User: The binder covers a mostly helical surface on a four helix bundle protein from Odoribacter. What does that surface offer?

Target sequence: MNRKLNIGEMQMWQDAENLVEEIYRQISDAGSYSFNRHFRRIVLAILGNLTESGHATSQPQYCAFLSAAESACNEIRHMLRTARYYRYLPNSVSDKLEEECRELALRIQGVIRNTESCFPVPAEKVKARKKRPKKNNNF

Starting binder sequence: MISKKKFKKLVKKLAKIADKIKNDPKAKKIMKELVEEAKNVNPNFPRAAKAQLAAIIRLGLDYLKKRKGIDPKIIKAVEKLYKELMKA

Co-folded model of the target and the binder:
């Protein structure tokens, strides 16, 4: 079943598209062929997963696509650190892109956190609902 | 919603456009790399495939527009391909 994207989902998609364009612009002549190809592939995966989440037909599918998009964002952050280390990109450029990736990942994480169906509810009912993991960031 | 046949046809058209780049070997190489990325997109997810191919084509278009000496017919061909994709 199709559902309409809400404003937040449209903004995340737009942010992902803008990030893809900026990364393309910055690494088209930088880095190695294999690094650049992998980089572009992971950035495209962000876009693909966010697109599929907006059209998911079940709650587990929705949660899986969002989680994959967040993971791809985190992988891009690692690749930006690598690009900085090997001087494929100027420090100011890699810092800015890493910040943008962090912001996008946080937005996706926020949507996941606000979607109760992305967290399994034990059959023994909802326990102390405020006992979330203090940190589930695995950067 | 893009069919698998339509998707593959559009990727082939992008490849033909990349082959037409004559006097800029680096631009030709970059565009061929983007064709290879398009070939790796999974058409079994047609919504994601359309979005991913659109992003690939936009990346190529923006790159070509910034280079001096690219035949304007090449740029127009890529623009036309983007419009064709967005109608699918």
């Amino acid at each position: 079943m199709n559902r309409k994207l809400n404003i937040g989902e449209m903004q995340m998609w737009q942010d992902a598209e803008n990030l893809v364009e900026e990364i393309y612009r910055q690494i088209s002549d930088a880095g190695s062929y294999s690094f650049n190809r992998h980089f572009r592939r992971i950035v495209l995966a962000i876009l693909g997963n966010l697109t599929e989440s907006g059209h998911a037909t079940s709650q587990p599918q929705y949660c899986a696509f969002l989680s994959a998009a967040e993971s791809a964002c985190n992988e891009i952050r690692h690749m930006l650190r690598t690009a900085r280390y090997y001087r494929y990109l100027p420090n100011s450029v890699s810092d800015k892109l890493e910040e943008e990736c962090r912001e996008l990942a946080l937005r996706i994480q926020g949507v996941i956190r606000n979607t109760e169906s992305c967290f399994p509810v034990p059959a023994e009912k909802v326990k102390a609902r405020k006992k979330r993991p203090k940190k589930n960031n695995n950067f | 919603m893009i069919s698998k046949k339509k998707f593959k046809k559009l990727v082939k058209k992008l490849a033909k456009i990349a082959d037409k780049i004559k006097n800029d070997p680096k631009a030709k190489k970059i565009m061929k790399e983007l064709v290879e990325e398009a070939k790796n997109v999974n058409p079994n997810f047609p919504r994601a495939a359309k979005a991913q191919l659109a992003a690939i084509i936009r990346l190529g278009l923006d790159y070509l527009k910034k280079r001096k000496g690219i035949d304007p017919k090449i740029i127009k061909a890529v623009e036309k391909l983007y419009k064709e994709l967005m109608k699918a």

Model: It offers an uncharged strip, made of target Leu44, Leu47, Gly48 and Thr51, with target Glu52 and His55 at one end. Toward the other end, target Tyr24 lies among the charges of Glu21, Arg25, Asp29 and Arg40. The 88-residue minibinder covers this area mainly with its second and third helices. All structures and effects of edits here are computed, not measured.

Each binder mutant is compared with the reference, meaning the best design so far, initially the starting sequence.

User: Is binding impaired by Ile30→Val?

Model: Yes, it is predicted to be impaired. Binder Ile30, in helix 2, only grazes target Ser28. Valine is one carbon smaller, and the mutant has no reliably placed complex. So faint a contact does not explain the loss.

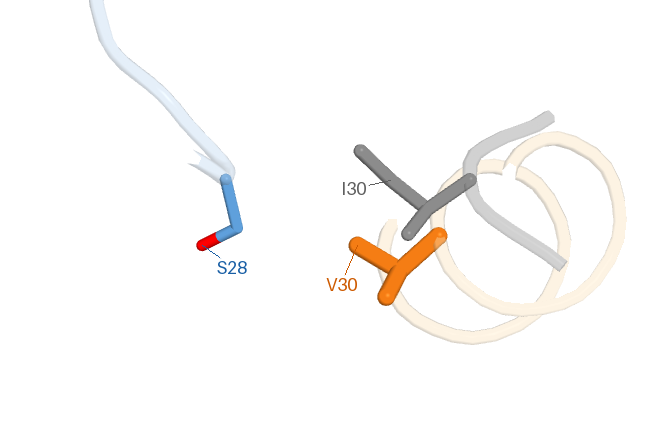
Ile30→Val near target Ser28, with the old side chain gray, the new one orange and the target residue blue. Here and below, any dashes link polar atoms that lie close in one sampled model; the description keeps to bonds found in a majority of the models.

User: What does Lys66→Trp do to the strength of the complex?

Model: It weakens the modelled complex. Binder Lys66, in helix 3, sits near the like charge of target Arg25. Removing that repulsion might seem helpful, but with bulky tryptophan the binder's placement becomes uncertain, leaving the cause unclear.

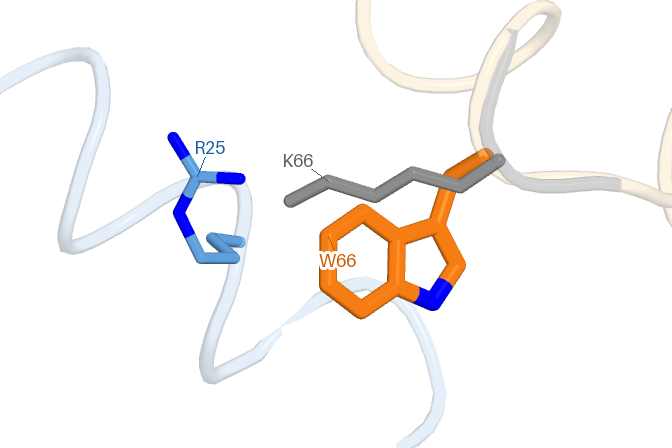
Lys66→Trp laid onto the reference pose, beside target Arg25.

User: Would Arg47→Pro tighten or loosen the grip on the target?

Model: Loosen it, by prediction. Binder Arg47, early in helix 3, rests against target His55 and hydrogen-bonds to it. The mutant yields no trustworthy pose. Proline has little reach and restricts the backbone, which may disturb this end of the helix.

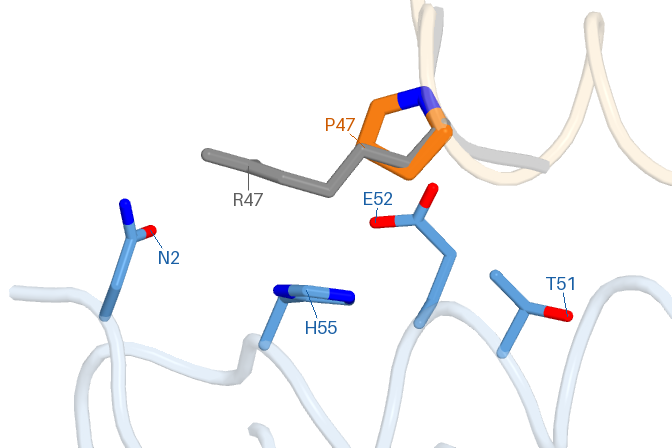
Arg47→Pro laid onto the reference pose, with target Thr51, Glu52 and His55.

User: Is binding impaired by Asn40→Gln?

Model: Yes, computed binding suffers. Binder Asn40, in helix 2, just brushes target Arg37 and Arg41. Glutamine carries the same amide one carbon farther out, yet the docking becomes unreliable. These light contacts offer no clear reason.

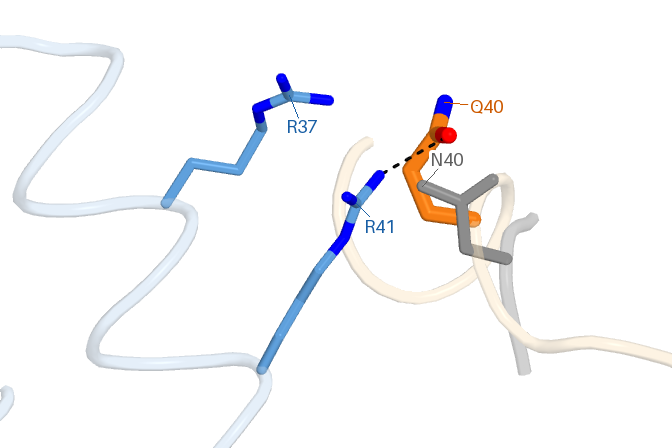
Asn40→Gln near target Arg37 and Arg41.

User: What does Ala48→Glu do to the strength of the complex?

Model: It is expected to weaken it. Binder Ala48, in helix 3, nestles against target Gly48 and Glu52, with a backbone hydrogen bond to the latter. No dependable pose emerges for glutamate, which plausibly crowds this spot and brings two negative charges together.

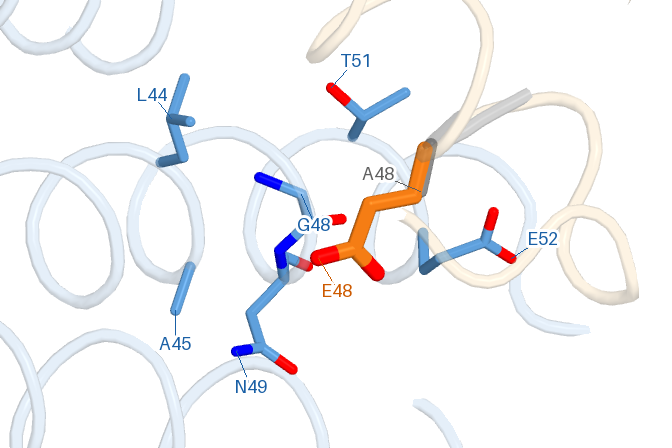
Ala48→Glu laid onto the reference pose, facing target Gly48 and Glu52.

User: Would Leu59→Val tighten or loosen the grip?

Model: Tighten it greatly, the prediction says, and this mutant becomes the reference. Binder Leu59, in helix 3, meets target Tyr24 through packing and a backbone hydrogen bond. Valine lies against target Glu21, Tyr24 and Arg25, while binder Arg58 gains packing with target Glu21. The shorter side chain may let the helix settle closer.

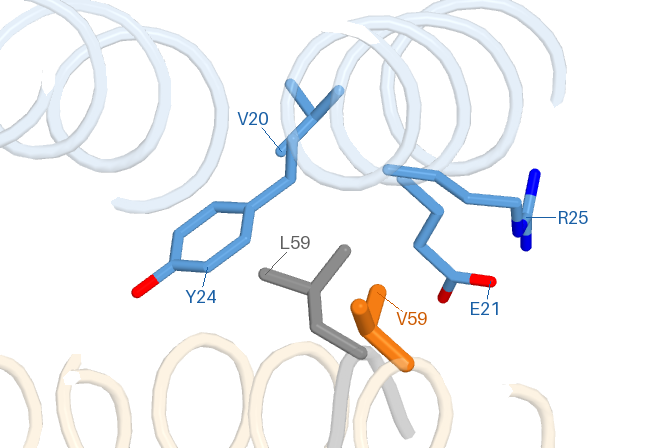
Leu59→Val among target Glu21, Tyr24 and Arg25.

User: Is binding impaired by Glu33→Asn?

Model: Yes, predicted binding is severely impaired. Binder Glu33, in helix 2, touches target Tyr33 and forms a salt bridge with target Arg40. Short, neutral asparagine keeps the tyrosine contact but loses the bridge, which suggests that this charge pair is an anchor. Packing also disappears between binder Ala51 and target Leu47, and between binder Arg58 and target Glu21.

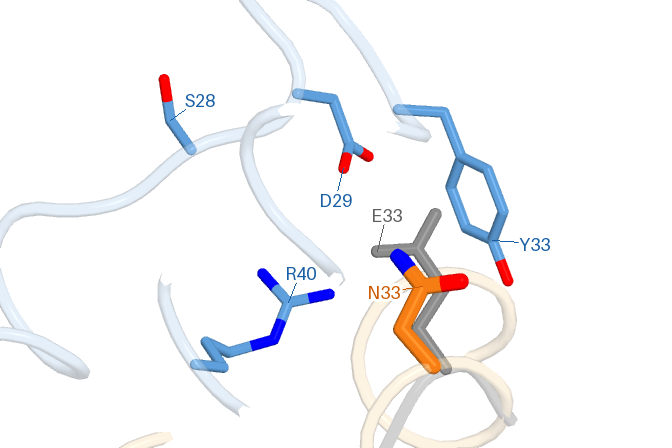
Glu33→Asn with target Tyr33 and Arg40.

User: What does Leu34→Tyr do to the strength of the complex?

Model: It strengthens the computed complex and joins Val59 in the reference. Binder Leu34, in helix 2, leans on target Tyr24. Tyrosine keeps that contact and adds a hydrogen bond to target Ser28. A ring with a polar tip seems to suit this partly aromatic, partly polar patch.

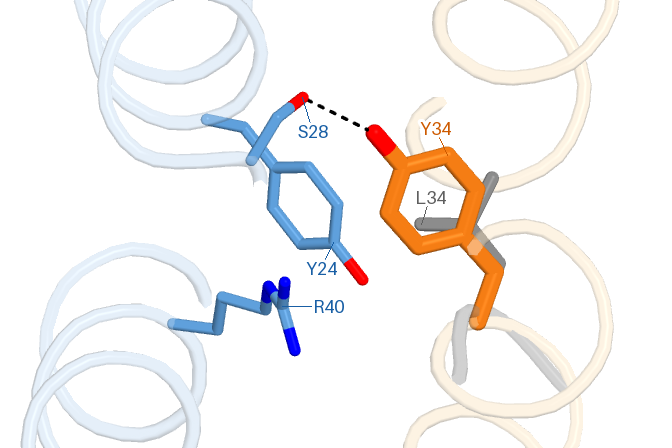
Leu34→Tyr beside target Tyr24 and Ser28.

User: Would Glu37→Asp tighten or loosen the grip?

Model: It is predicted to tighten it, so the reference takes this edit too. Binder Glu37, in helix 2, simply lies against target Arg40. Aspartate retains the packing, forms a salt bridge with that arginine and hydrogen-bonds to target Tyr24. The charge is unchanged, so the gain probably comes from a better positioned carboxylate.

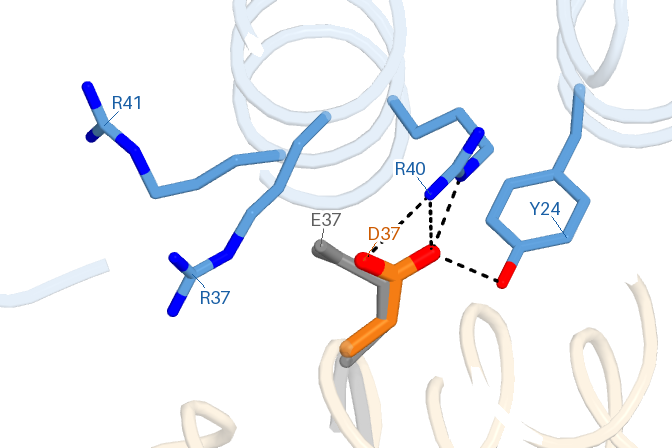
Glu37→Asp with target Tyr24 and Arg40.

User: Is binding impaired by Arg47→Gln?

Model: No, it is preserved in the prediction, and a tie leaves the reference unchanged. Both side chains rest on target His55, so this contact appears not to need a positive charge.

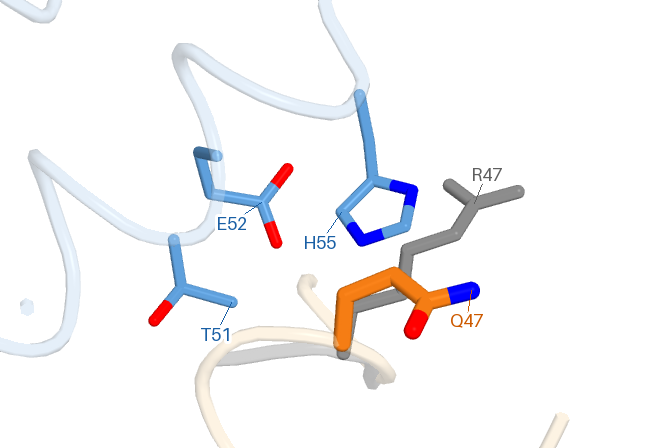
Arg47→Gln beside target His55.

User: What does Ala48→Tyr do to the strength of the complex?

Model: It sharply weakens the modelled complex. In the reference, binder Ala48 fits against target Gly48, Glu52 and Phe139. Tyrosine keeps the backbone hydrogen bond to target Glu52 but packs only against the glycine, which binder Gln52 no longer touches. Glycine allows a close approach, and a large ring probably props the helices apart.

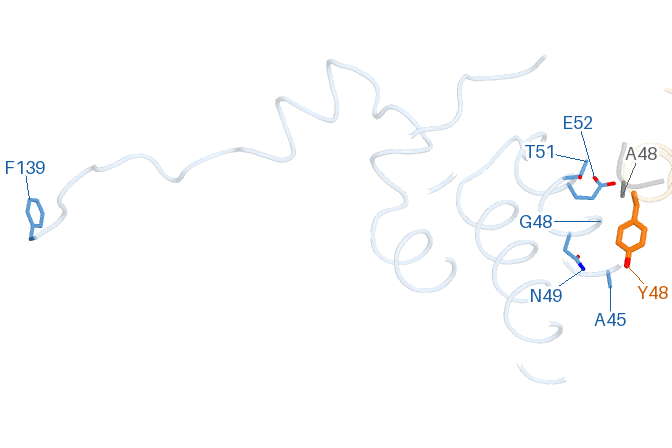
Ala48→Tyr facing target Gly48, Glu52 and Phe139.

User: Would Arg58→Lys tighten or loosen the grip?

Model: Neither, going by the prediction. Binder Arg58, in helix 3, forms salt bridges with target Glu17 and Glu21. Lysine pairs with and lies against target Glu21 alone, so one bridge may be enough here. Arginine stays.

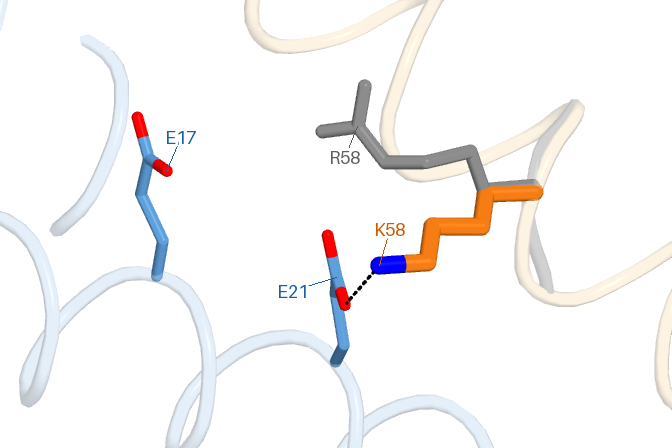
Arg58→Lys with target Glu17 and Glu21.

User: Is binding impaired by Lys26→Leu?

Model: No, it is expected to hold. Binder Lys26, in helix 2, makes a salt bridge with target Asp29, which leucine scarcely reaches. This charge pair apparently contributes little, perhaps because water competes for it at the edge of the interface.

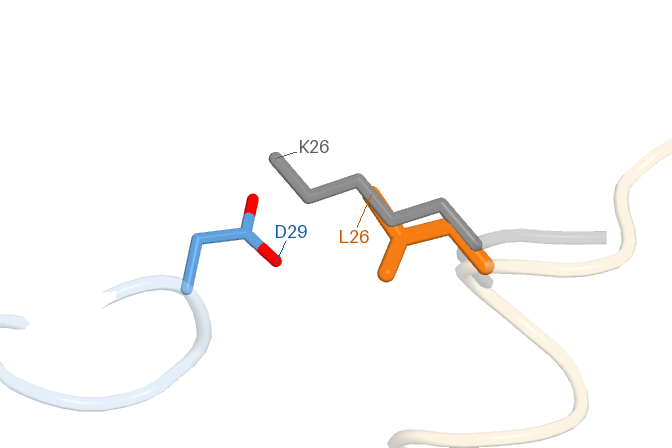
Lys26→Leu near target Asp29.

User: What does Arg47→Glu do to the strength of the complex?

Model: Nothing notable is predicted. Glutamate lies against target His55 as arginine does, and binder Phe45 picks up a contact with target Phe65. Tolerance of a full reversal suggests that charge matters little at this position.

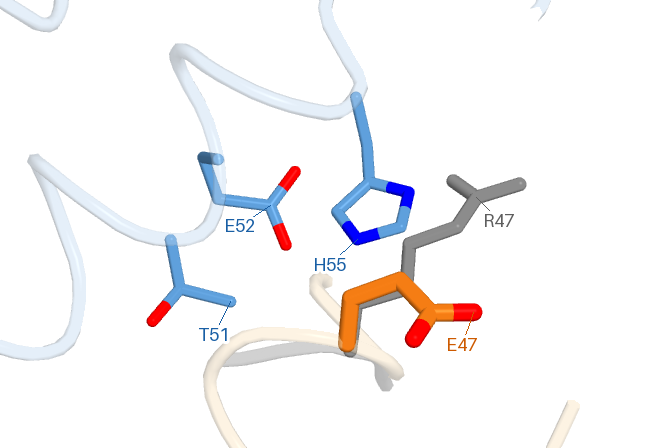
Arg47→Glu near target Glu52 and His55.

User: Would Ile56→Val tighten or loosen the grip?

Model: Likely neither, as modelled. Binder Ile56, in helix 3, spans target Tyr24 and Leu44. Valine reaches only the leucine, while binder Phe45 gains contact with target Phe65. A slightly smaller hydrophobic group seems adequate, though it brings no advantage.

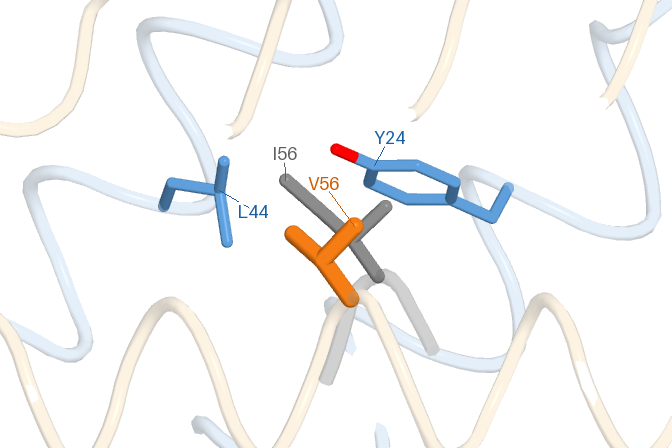
Ile56→Val with target Tyr24 and Leu44.

User: Is binding impaired by Val59→Glu?

Model: Yes, heavily, according to the prediction. Binder Val59 sits against target Glu21, Tyr24 and Arg25. With glutamate, the binder adopts a different pose, in which the new side chain forms a salt bridge with target Arg40. Burying an acid beside target Glu21 is probably too costly for the original arrangement, and the new bridge does not compensate.

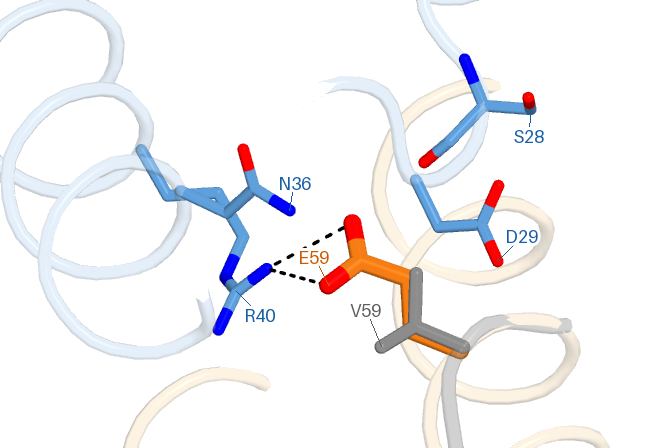
Val59→Glu with the old binder laid onto the new pose, near target Ser28, Asp29, Asn36 and Arg40.

User: What does Gln52→Met do to the strength of the complex?

Model: Its computed strength hardly changes. Binder Gln52, in helix 3, covers target Leu44 and Gly48 and hydrogen-bonds to that leucine's backbone. Methionine gives up the bond, keeps the packing and reaches target Phe139. Binder Tyr34 also loses its hydrogen bond to target Ser28. Extra nonpolar contact may offset the polar losses.

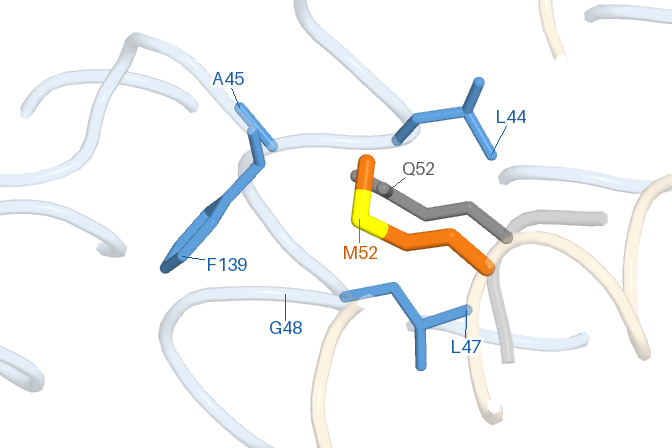
Gln52→Met among target Leu44, Gly48 and Phe139.

User: Would Ala48→Trp tighten or loosen the grip?

Model: It is expected to loosen it. Tryptophan retains alanine's contacts with target Gly48 and Glu52, but trades target Phe139 for Asn49. Binder Phe45 comes off target Glu52, and binder Gln52 off target Gly48. Crowding is again the likely cause, although size alone cannot explain why tyrosine does more harm.

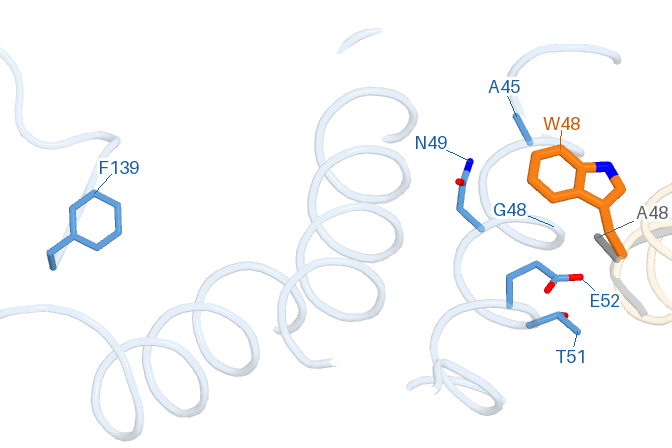
Ala48→Trp facing target Gly48, Asn49, Glu52 and Phe139.

User: Is binding impaired by Arg47→Trp?

Model: No, predicted binding is preserved. Tryptophan keeps arginine's contact with target His55 and adds packing and a backbone hydrogen bond to target Glu52. Binder Phe45 also meets target Phe65. These additional contacts bring no clear benefit, so the reference stands.

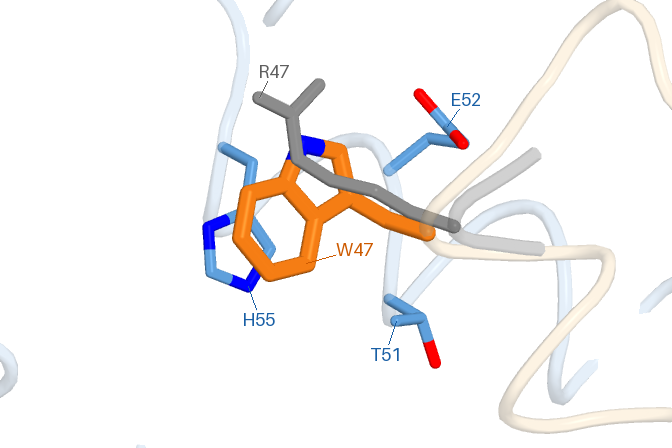
Arg47→Trp beside target Glu52 and His55.

User: Which design is best overall?

Model: It is the reference carrying Leu34→Tyr + Glu37→Asp + Leu59→Val. It is predicted to bind far better than the start, with a confidently modelled interface.

Final binder sequence: MISKKKFKKLVKKLAKIADKIKNDPKAKKIMKEYVEDAKNVNPNFPRAAKAQLAAIIRVGLDYLKKRKGIDPKIIKAVEKLYKELMKA

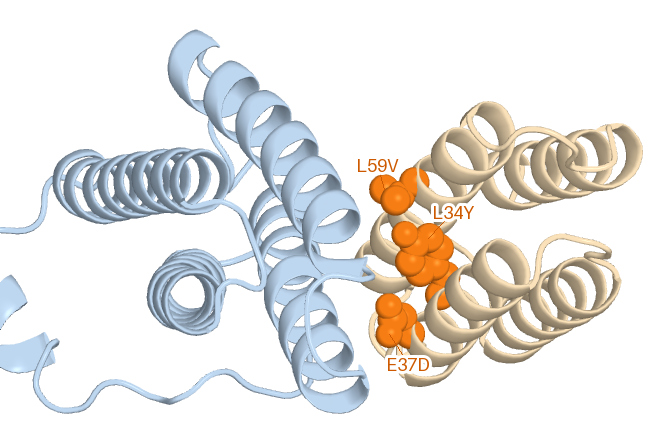
The whole final complex, with the target pale blue, the binder pale orange and the side chains of binder Tyr34, Asp37 and Val59 as orange spheres.

User: What does this target want from a binder?

Model: The predictions favor a close fit around target Tyr24 and Arg40. At binder position 59, that means compact, nonpolar valine over leucine or glutamate. At binder position 34, it means a tyrosine that can both pack against target Tyr24 and hydrogen-bond to target Ser28. Two binder acids, Glu33 and the shorter Asp37, pair with target Arg40.

Along the uncharged strip, they favor small binder Ala48 opposite target Gly48, with binder positions 52 and 56 covering target Leu44. Glutamine or methionine serves at 52, and isoleucine or valine at 56. Elsewhere the binder has some freedom: position 58 accepts arginine or lysine, 26 can do without its salt bridge, and 47 takes charged, polar or aromatic side chains.

The binder changes they disfavor most are an acid at 59, asparagine in place of the acid at 33, and bulk at 48, especially tyrosine. In the starting design they also disfavor proline at 47 and, for less evident reasons, valine at 30, glutamine at 40 and tryptophan at 66.